# Substitutions in a minibinder against an archaeal IS200-like protein

The surface covered by this binder was a largely helical face of an archaeal transposase IS200-like domain-containing protein. Leucine, isoleucine, alanine and phenylalanine side chains formed a nonpolar patch there, bordered by glutamates and other polar residues. The 80-residue minibinder laid its second and third helices across it.

Target sequence: MIQELMLINQAGIALFYHNFLSDEIMDDHQSLASYFDVICRFTKENFKESLKSLLLDNFVFFFYTHESHFHLVLKCDYKNFDKKTLELFSEIVIEAFLIKYFEILKDFNGEISLFKTFTDDIEEIINSNIDNFRKVLILEN

Starting binder sequence: NPQIDELKDYIQALQDAKARINFDEEETKRYNFLMLMGKKVLAQQQKVVRENGSDQERREVSAAFLLIAEKIQEFLAKVN

The two are predicted to dock like this:
């Protein structure tokens, strides 16, 4: 199940962060974004491979890279997940972000507050497909 | 605005395909997303026209249209 979502640009800046489990914002999420950017770049440069996942004892980070524009990182509980649904969800989220913000991103000046409204779009995406995305989301009962 | 009429046609084509074709689980998720985004972009197009939006707002909605139209066309080509 997806716990957290982070969208990271080419400079290692978290443009968007969302926690599905709580309203809490990870205090160090920009530091974490920088770390993810570095490890993705290191993997690509040294192994000529795209980093797809980072498995830890209690959770997994899934990495979905959109060409050279973004890394989408999903923090997931590894116990029960559908990889195909996660990939589709990631593609949809990136496409929605680009559709909404592409023109703004051309002249991006570092003001990440512009992207805070994307939380509403995430909720709409989930609600339009609630039965289909139930497998990858934290849902009661 | 010709893009508004074009997007309405793309949305109608999606609905026609939904009525004609039995989508699998993945295609259903993609369809629901495209309908959501298509309707959102259409509402934005109509708002920009109705309120005589700025040059920036017109550029943003035009870029959004081109992206969603491309995704709708790709989906329709795949399912037909």
């Amino acid at each position: 199940m997806i716990q957290e979502l982070m969208l990271i640009n080419q400079a290692g800046i978290a443009l968007f962060y969302h926690n599905f489990l709580s309203d809490e914002i990870m205090d160090d999420h920009q530091s974490l974004a920088s770390y993810f950017d570095v490890i993705c770049r290191f993997t690509k440069e040294n192994f000529k491979e795209s980093l797809k996942s980072l498995l830890l004892d209690n959770f997994v980070f899934f990495f979905y890279t959109h060409e050279s524009h973004f890394h989408l990182v999903l923090k997931c509980d590894y116990k029960n997940f559908d990889k195909k649904t996660l990939e589709l969800f990631s593609e949809i989220v990136i496409e929605a972000f680009l559709i909404k913000y592409f023109e703004i991103l051309k002249d991006f000046n570092g003001e990440i507050s512009l992207f805070k409204t994307f939380t509403d779009d995430i909720e709409e995406i989930i609600n339009s497909n609630i039965d289909n995305f139930r497998k990858v989301l934290i849902l009661e009962n | 605005n010709p893009q508004i009429d074009e997007l309405k046609d793309y949305i109608q084509a999606l609905q026609d395909a939904k009525a004609r074709i039995n989508f699998d689980e993945e295609e259903t998720k993609r369809y629901n997303f495209l309908m959501l985004m298509g309707k959102k972009v259409l509402a934005q197009q109509q708002k920009v026209v109705r309120e005589n939006g700025s040059d920036q707002e017109r550029r943003e909605v035009s870029a959004a249209f081109l992206l969603i139209a491309e995704k709708i066309q790709e989906f329709l080509a795949k399912v037909n």

All structures and outcomes here were computed predictions, and none came from an assay. Each round modified the best design so far, called the template, and was compared with it. Every substitution was in the binder.

## Round 1: Arg30Leu

With Arg30Leu present, the binder's predicted hold on the target loosened sharply. Arg30, on helix 2, had formed salt bridges with the target's Glu91 and Glu95. Leucine offered these carboxylates neither charge nor hydrogen bonds, which probably explained why the variant could not be placed reliably on the target.

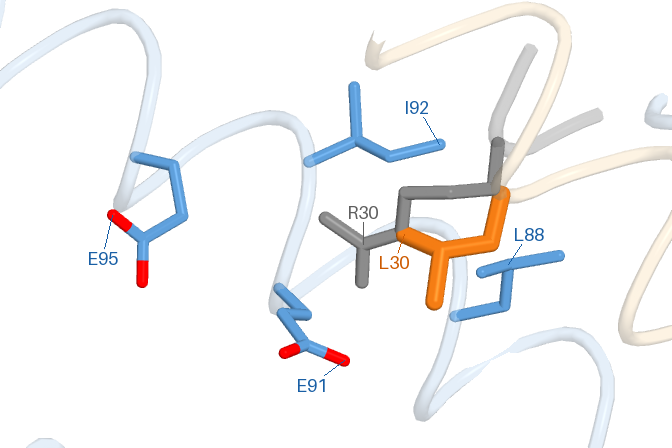
Arg30Leu, with the old side chain in gray, the new one in orange, and target Leu88, Glu91, Ile92 and Glu95 in blue. The close-ups each come from a single predicted structure, whose polar contacts are dashed; the discussion ignores those that don't recur across predictions.

## Round 2: Asn32Thr, Leu36Ile and Leu67Ile

For Asn32Thr, Leu36Ile and Leu67Ile, predicted binding deteriorated greatly relative to the template. On helix 2, Asn32 had hydrogen-bonded to target Asn129, and Leu36 had rested against target Glu124 and Ile125. On helix 3, Leu67 had met target Ile99 and Phe102. All three replacements branched at the beta carbon, a shape that helices accommodate less well. That may have mattered, but no dependable complex emerged to show it.

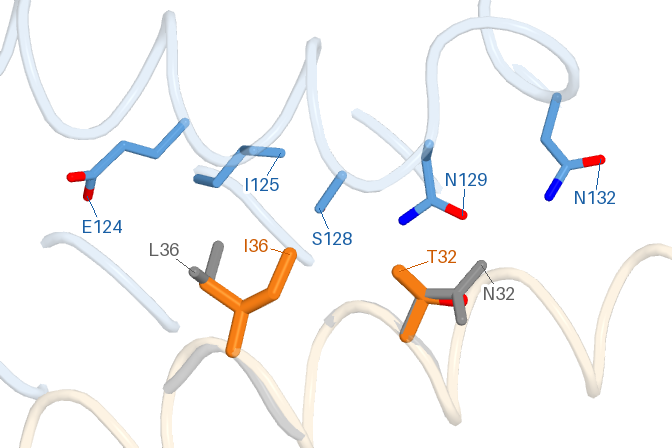
Leu36Ile and Asn32Thr, superimposed on the template's pose, near target Glu124, Ile125 and Asn129.

## Round 3: Met37Asp, Arg59Lys and Ile68Trp

The variant carrying Met37Asp, Arg59Lys and Ile68Trp had far lower computed affinity than the template. Met37 had covered target Ala96 and Ile99, Ile68 had also touched Ile99, and Arg59 had paired with target Glu103. A charge beside the nonpolar patch, a shorter basic side chain or a bulky indole could each have contributed, and the variant's placement was too uncertain to distinguish them.

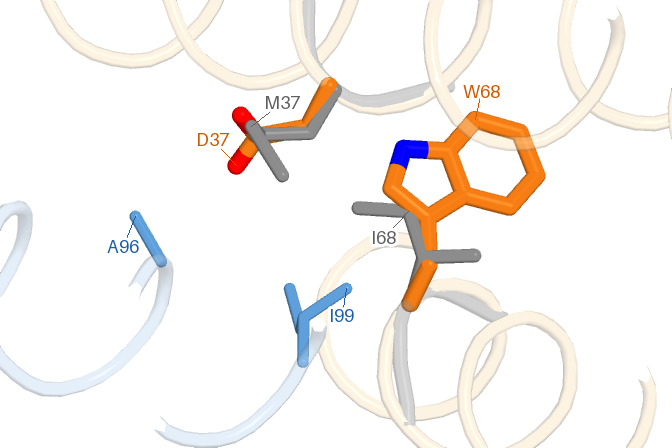
Met37Asp and Ile68Trp, overlaid on the template's pose, beside target Ala96 and Ile99.

## Round 4: Arg30Tyr

In the prediction, the Arg30Tyr variant looked like a much worse binder than the template. Tyrosine could donate a hydrogen bond, but its neutral, rigid ring was apparently no substitute for arginine's salt bridges to target Glu91 and Glu95. The binder found no well-defined position.

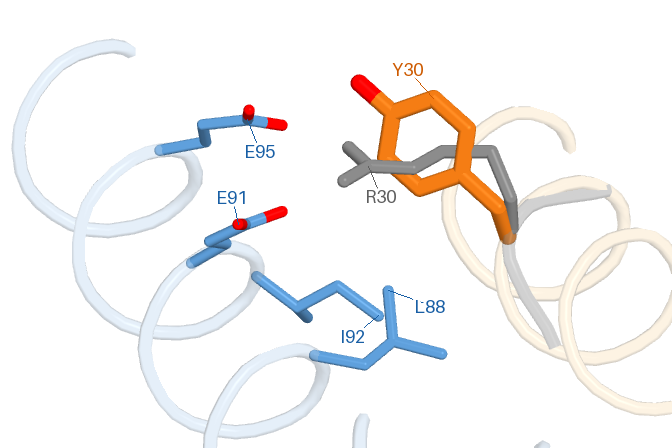
Arg30Tyr, placed in the template's pose, among target Leu88, Glu91, Ile92 and Glu95.

## Round 5: Glu60Arg

Modelled in complex with the target, the Glu60Arg variant seemed no different as a binder. Arginine lay against target Glu103 and Ile104 just as glutamate had, suggesting that charge mattered little at this helix 3 site. Elsewhere, binder Lys29 traded packing with target Asn132 and Phe133 for a salt bridge to Asp131, while binder Asn32 lost its hydrogen bond to target Asn129 and reached Ile130. The template was kept.

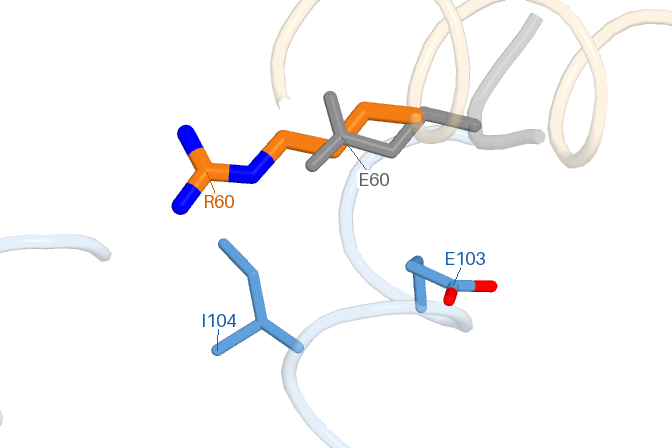
Glu60Arg beside target Glu103 and Ile104.

## Round 6: Arg30Lys

Following Arg30Lys, the binder was predicted to bind more weakly. Lysine kept the salt bridges to target Glu91 and Glu95, which may explain why it cost less than leucine or tyrosine. However, packing was lost between binder Lys29 and target Phe133, and between binder Asn32 and target Asn129. Arginine's longer reach and broad guanidinium group probably seated this stretch of helix better.

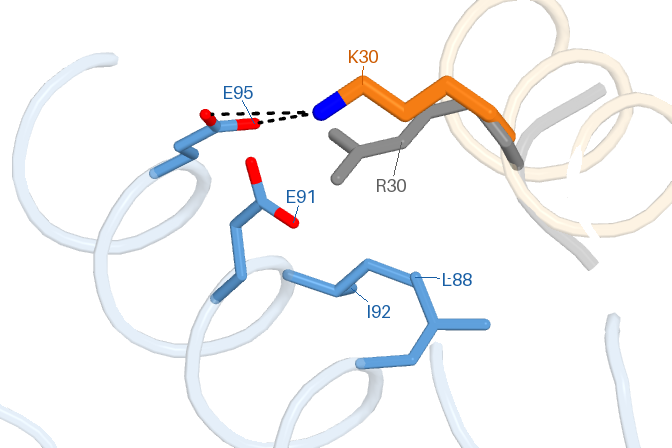
Arg30Lys with target Leu88, Glu91, Ile92 and Glu95.

## Round 7: Lys71Ala

Once Lys71Ala was in place, the modelled grip on the target slackened drastically. Lys71, on helix 3, had lain along target Glu95 and formed a salt bridge with it. Alanine lacked both the length and the charge, and either loss could have left the complex as poorly defined as it was.

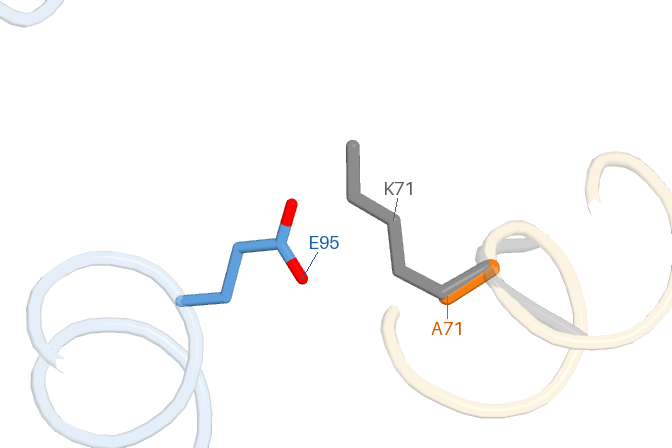
Lys71Ala, superimposed on the template's pose, opposite target Glu95.

## Round 8: Lys29Asn, Asn32Leu and Arg59His

With Lys29Asn, Asn32Leu and Arg59His, computed binding fell far below the template's. Lys29 had nestled among target Leu88, Asn129, Asn132 and Phe133, where asparagine would offer less nonpolar surface. Leucine could not reproduce Asn32's side-chain hydrogen bond to target Asn129, and mostly neutral histidine was unlikely to keep Arg59's salt bridge to target Glu103. No trustworthy arrangement resulted, and the three effects could not be separated.

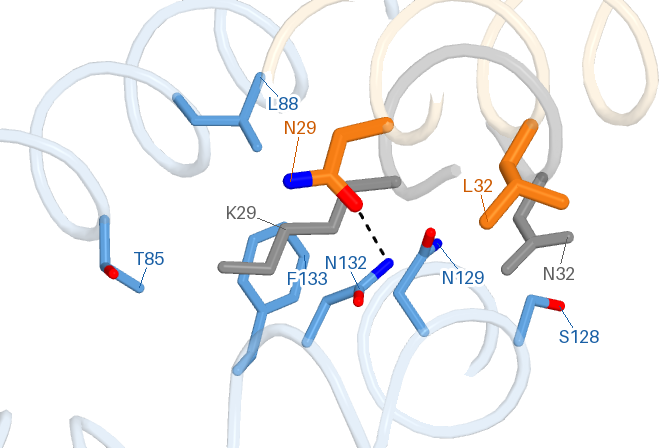
Lys29Asn and Asn32Leu near target Leu88, Asn129, Asn132 and Phe133.

## Round 9: Arg30Thr

The Arg30Thr variant's predicted affinity was far lower than the template's. Short and uncharged, threonine could not replace the salt bridges to target Glu91 and Glu95, and the binding mode became uncertain. Three quite different neutral residues had now fared alike, pointing to a need for positive charge here.

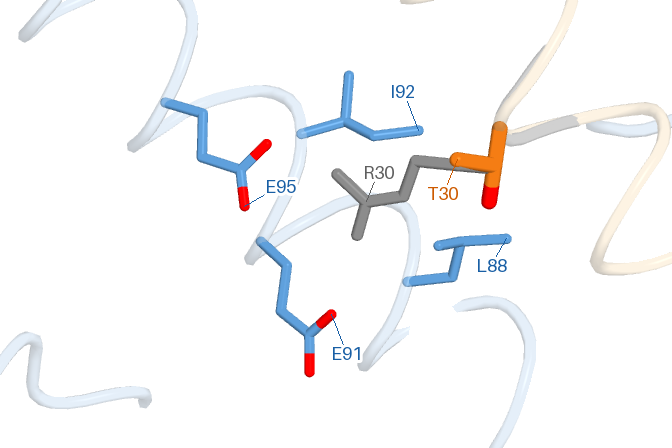
Arg30Thr, overlaid on the template's pose, with target Leu88, Glu91, Ile92 and Glu95.

## Round 10: Ile68Leu

As modelled, the Ile68Leu variant looked like a better binder than the template. Both isomers rested on target Ile99 from helix 3, so the contacts alone did not explain the gain. Leucine may have suited the helix better or met Ile99 at a more comfortable angle. This variant became the template.

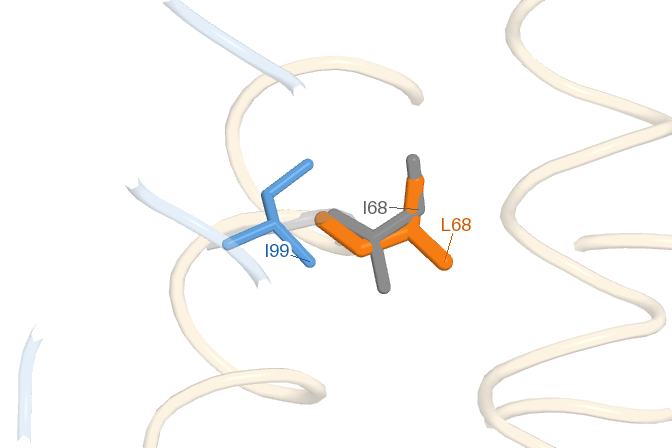
Ile68Leu against target Ile99.

## Round 11: Lys40Asn, Glu60Leu and Leu67Thr

Modelled with the target, the variant combining Lys40Asn, Glu60Leu and Leu67Thr seemed a far weaker binder. Lys40 had formed salt bridges from helix 2 to target Asp121 and Glu124. Glu60 had touched target Glu103 and Ile104, and Leu67 had covered target Ile99 and Phe102. No convincing complex remained. Since position 60 had tolerated arginine, the lost charge at 40 and the smaller, polar residue at 67 were likelier causes, though neither was tested alone.

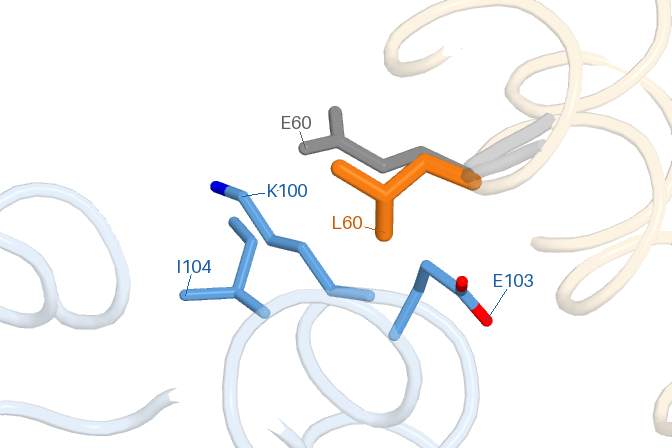
Glu60Leu, placed in the template's pose, near target Lys100, Glu103 and Ile104.

## Round 12: Lys29Arg, Phe33Ile and Met37Glu

After Lys29Arg, Phe33Ile and Met37Glu, the binder was expected to bind much more weakly. In the template, Lys29 hydrogen-bonded to target Thr85 and lay against Leu88, while Phe33 spread across target Ile92, Glu95, Ala96 and Ile125. Met37 continued that cover over target Ala96 and Ile99. Removing the ring and adding a carboxylate plausibly spoiled the nonpolar centre, although the bulkier arginine could also have contributed. The variant's position was unresolved.

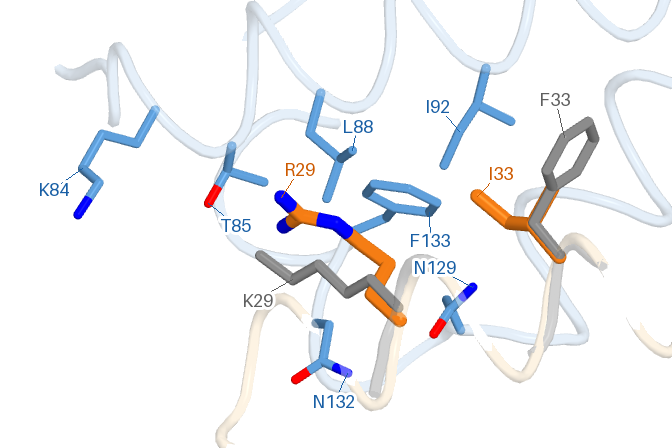
Lys29Arg and Phe33Ile, superimposed on the template's pose, near target Thr85, Leu88, Ile92 and Asn129.

## Round 13: Leu67Met

With Leu67Met present, the predicted hold on the target stayed about the same. Methionine preserved leucine's contacts with target Ile99 and Phe102 and also reached Leu98. A flexible nonpolar chain apparently served equally well, but the added contact brought no clear benefit, and the template kept leucine.

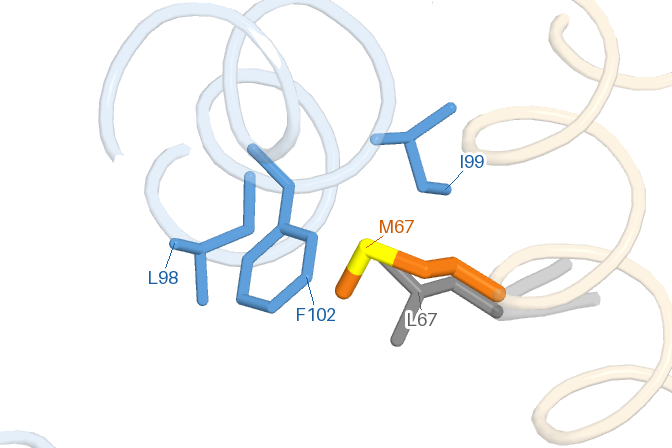
Leu67Met beside target Leu98, Ile99 and Phe102.

## Round 14: Lys29Ile, Ala63Met and Ala69Thr

For Lys29Ile, Ala63Met and Ala69Thr, predicted binding improved greatly relative to the template. Ile29 gave up lysine's hydrogen bond to target Thr85 but added contact with Phe133, while retaining Leu88, Asn129, Asn132 and the backbone hydrogen bond to Asn129. Nearby, binder Glu26 settled against target Leu88.

On helix 3, Met63 lay against target Phe102 and Glu103, which alanine had only grazed, whereas position 69 made no persistent contact before or after. Better burial of nonpolar surface was a reasonable explanation, although this round could not assign it to one substitution. All three entered the template.

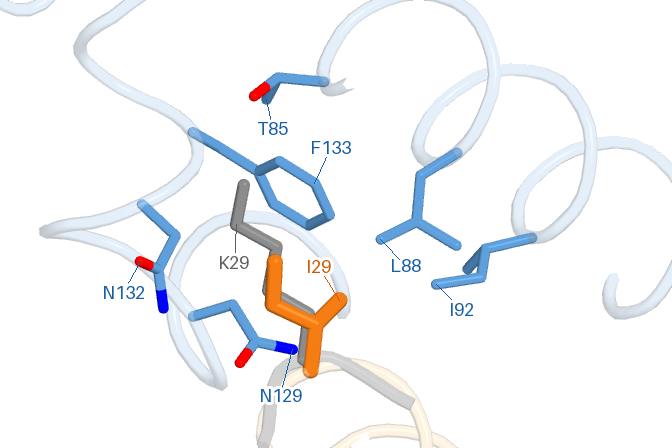
Lys29Ile among target Thr85, Leu88, Ile92, Asn129, Asn132 and Phe133.

## Round 15: Asn1Asp, Glu6Gln and Met63Ala

The variant with Asn1Asp, Glu6Gln and Met63Ala had a computed affinity similar to the template's. Position 1, at the terminus, and position 6, in helix 1, stayed clear of the interface. Restoring Ala63 surrendered most of the contact with target Phe102 and Glu103 at no evident cost. By inference, Ile29 was the likeliest source of the previous gain, although it was never separated from Thr69. The template retained Met63.

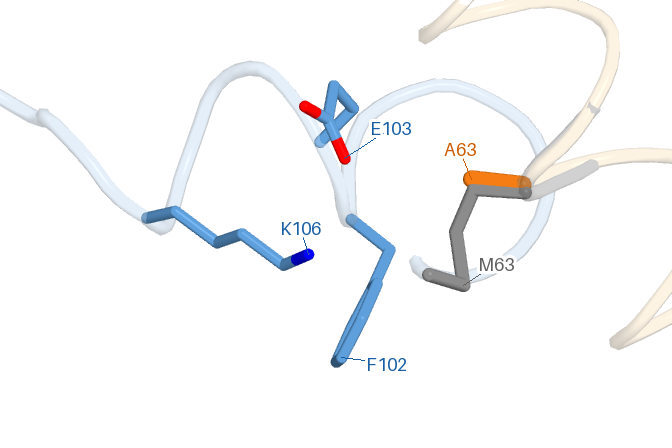
Met63Ala near target Phe102, Glu103 and Lys106.

## Round 16: Glu26Gln, Met37Gln and Lys78Glu

The Glu26Gln, Met37Gln and Lys78Glu variant looked like neither a better nor a worse binder in the prediction, and was not carried forward. Gln26 kept the contact with target Leu88 and added Lys84, while position 78 remained outside the interface. Gln37 merely brushed target Ala96 and Ile99, so methionine's close packing seemed dispensable. If position 37 contributed to the losses in rounds 3 and 12, negative charge was therefore the more probable reason.

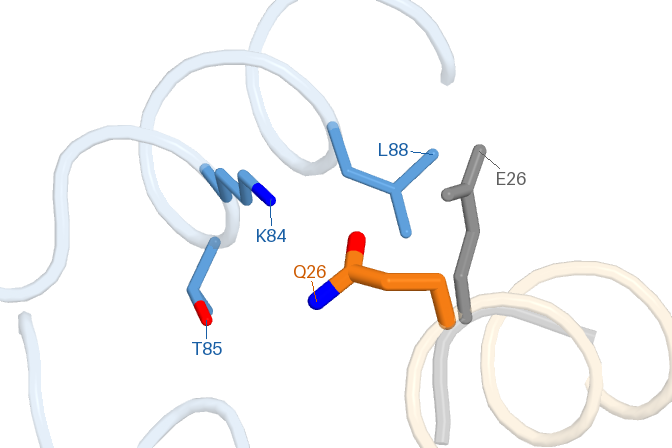
Glu26Gln beside target Lys84, Thr85 and Leu88.

## Round 17: Tyr10Phe, Val61Ala and Ala77Lys

In the modelled complex, the Tyr10Phe, Val61Ala and Ala77Lys variant seemed about as good a binder as the template, which was kept. Position 10 in helix 1 and positions 61 and 77 in helix 3 had no lasting contact with the target in either design, consistent with that result. Binder Lys40 lost its packing against target Glu124 but kept its salt bridges.

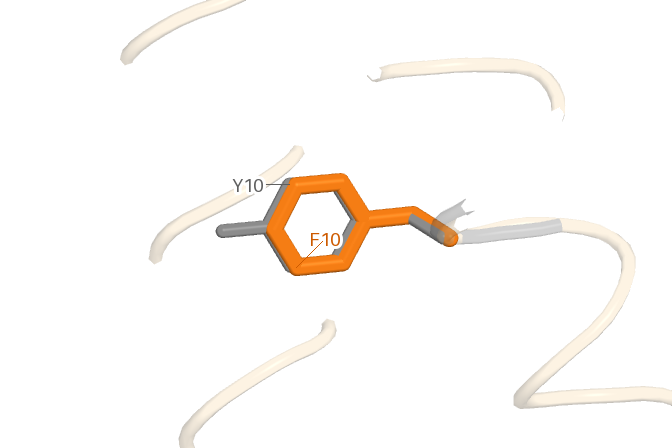
Tyr10Phe, with no target residue near enough to be drawn.

## Round 18: Glu26Met

Following Glu26Met, the binder was predicted to bind about as strongly as before. Like glutamine, methionine stayed against target Leu88 and also reached Lys84. Acidic, neutral polar and nonpolar chains had all served at this helix 2 position, suggesting that their shared aliphatic portion sufficed. The template kept glutamate.

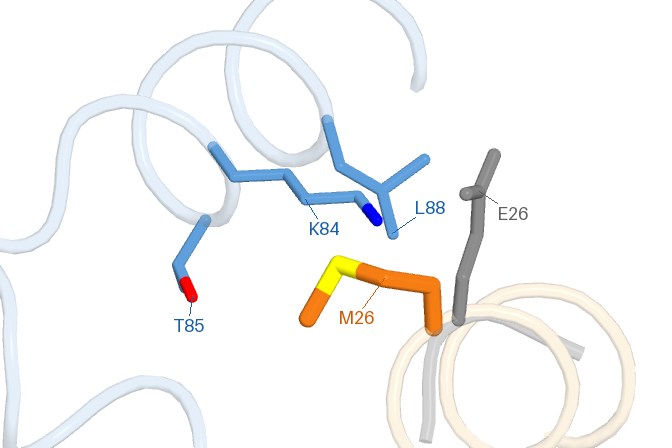
Glu26Met with target Lys84, Thr85 and Leu88.

## Round 19: Ile29Arg, Leu36Ser and Lys71Gln

With Ile29Arg, Leu36Ser and Lys71Gln present, the computed hold on the target loosened severely. Arginine put a large charged group where Ile29 had met target Leu88 and Phe133. Serine offered little of Leu36's surface to target Glu124 and Ile125, and glutamine removed the positive charge beside target Glu95. Any of these could have been responsible, and the variant, which had no reliable bound position, was not retained.

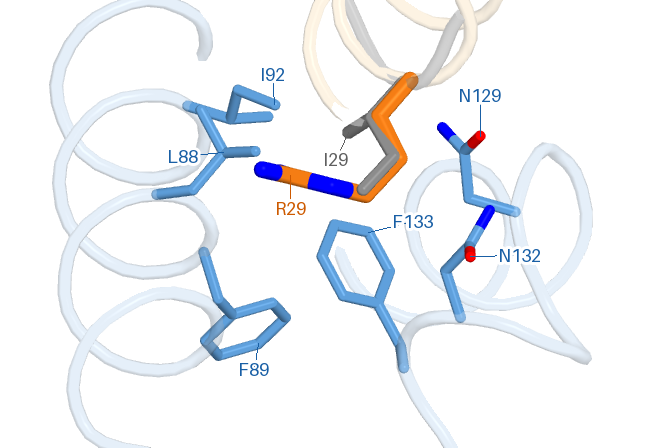
Ile29Arg, overlaid on the template's pose, among target Leu88, Phe89, Ile92, Asn129, Asn132 and Phe133.

## The resulting design and the target's preferences

The best design was the template from round 14, carrying Lys29Ile, Ala63Met, Ile68Leu and Ala69Thr. It was predicted to bind far better than the starting design, and its interface was modelled with confidence.

Final binder sequence: NPQIDELKDYIQALQDAKARINFDEEETIRYNFLMLMGKKVLAQQQKVVRENGSDQERREVSMAFLLLTEKIQEFLAKVN

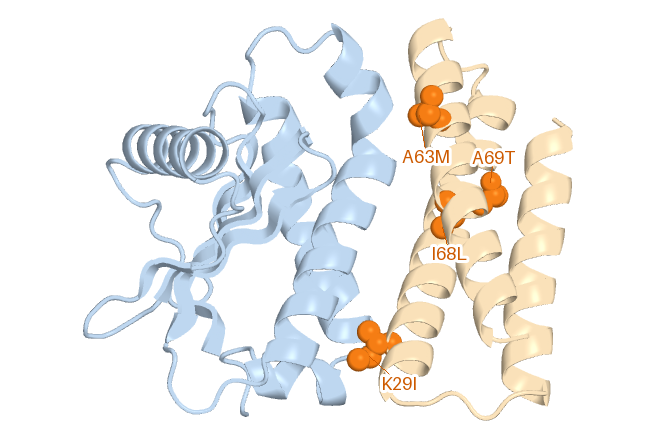
The whole final complex, with the target in pale blue, the binder in pale orange and the side chains that differ from the start as orange spheres.

The predictions favored a nonpolar centre with basic residues facing the target's acidic border. The clearest requirements were binder Arg30, paired with target Glu91 and Glu95, where even lysine fell short, and binder Lys71 beside Glu95, where alanine was very costly. Binder Lys40 and Arg59 supplied further salt bridges, and Asn32 hydrogen-bonded to target Ser128 and Asn129, though these three were changed only in combinations.

Among the nonpolar positions, the predictions favored leucine over isoleucine at binder position 68, against target Ile99, and accepted leucine or methionine at 67. They probably also favored isoleucine at binder position 29, against target Leu88 and Phe133. Binder Phe33 and Leu36 covered the region around target Ile92 and Ile125 and seemed worth preserving, again on evidence from combined substitutions.

Binder positions 26, 60 and 63 had room for variation, as did those sampled away from the interface. The predictions argued most firmly against a neutral residue at 30 or truncation at 71, and more tentatively against acidic residues at 37, arginine at 29, and small polar or beta-branched residues at 33, 36 and 67.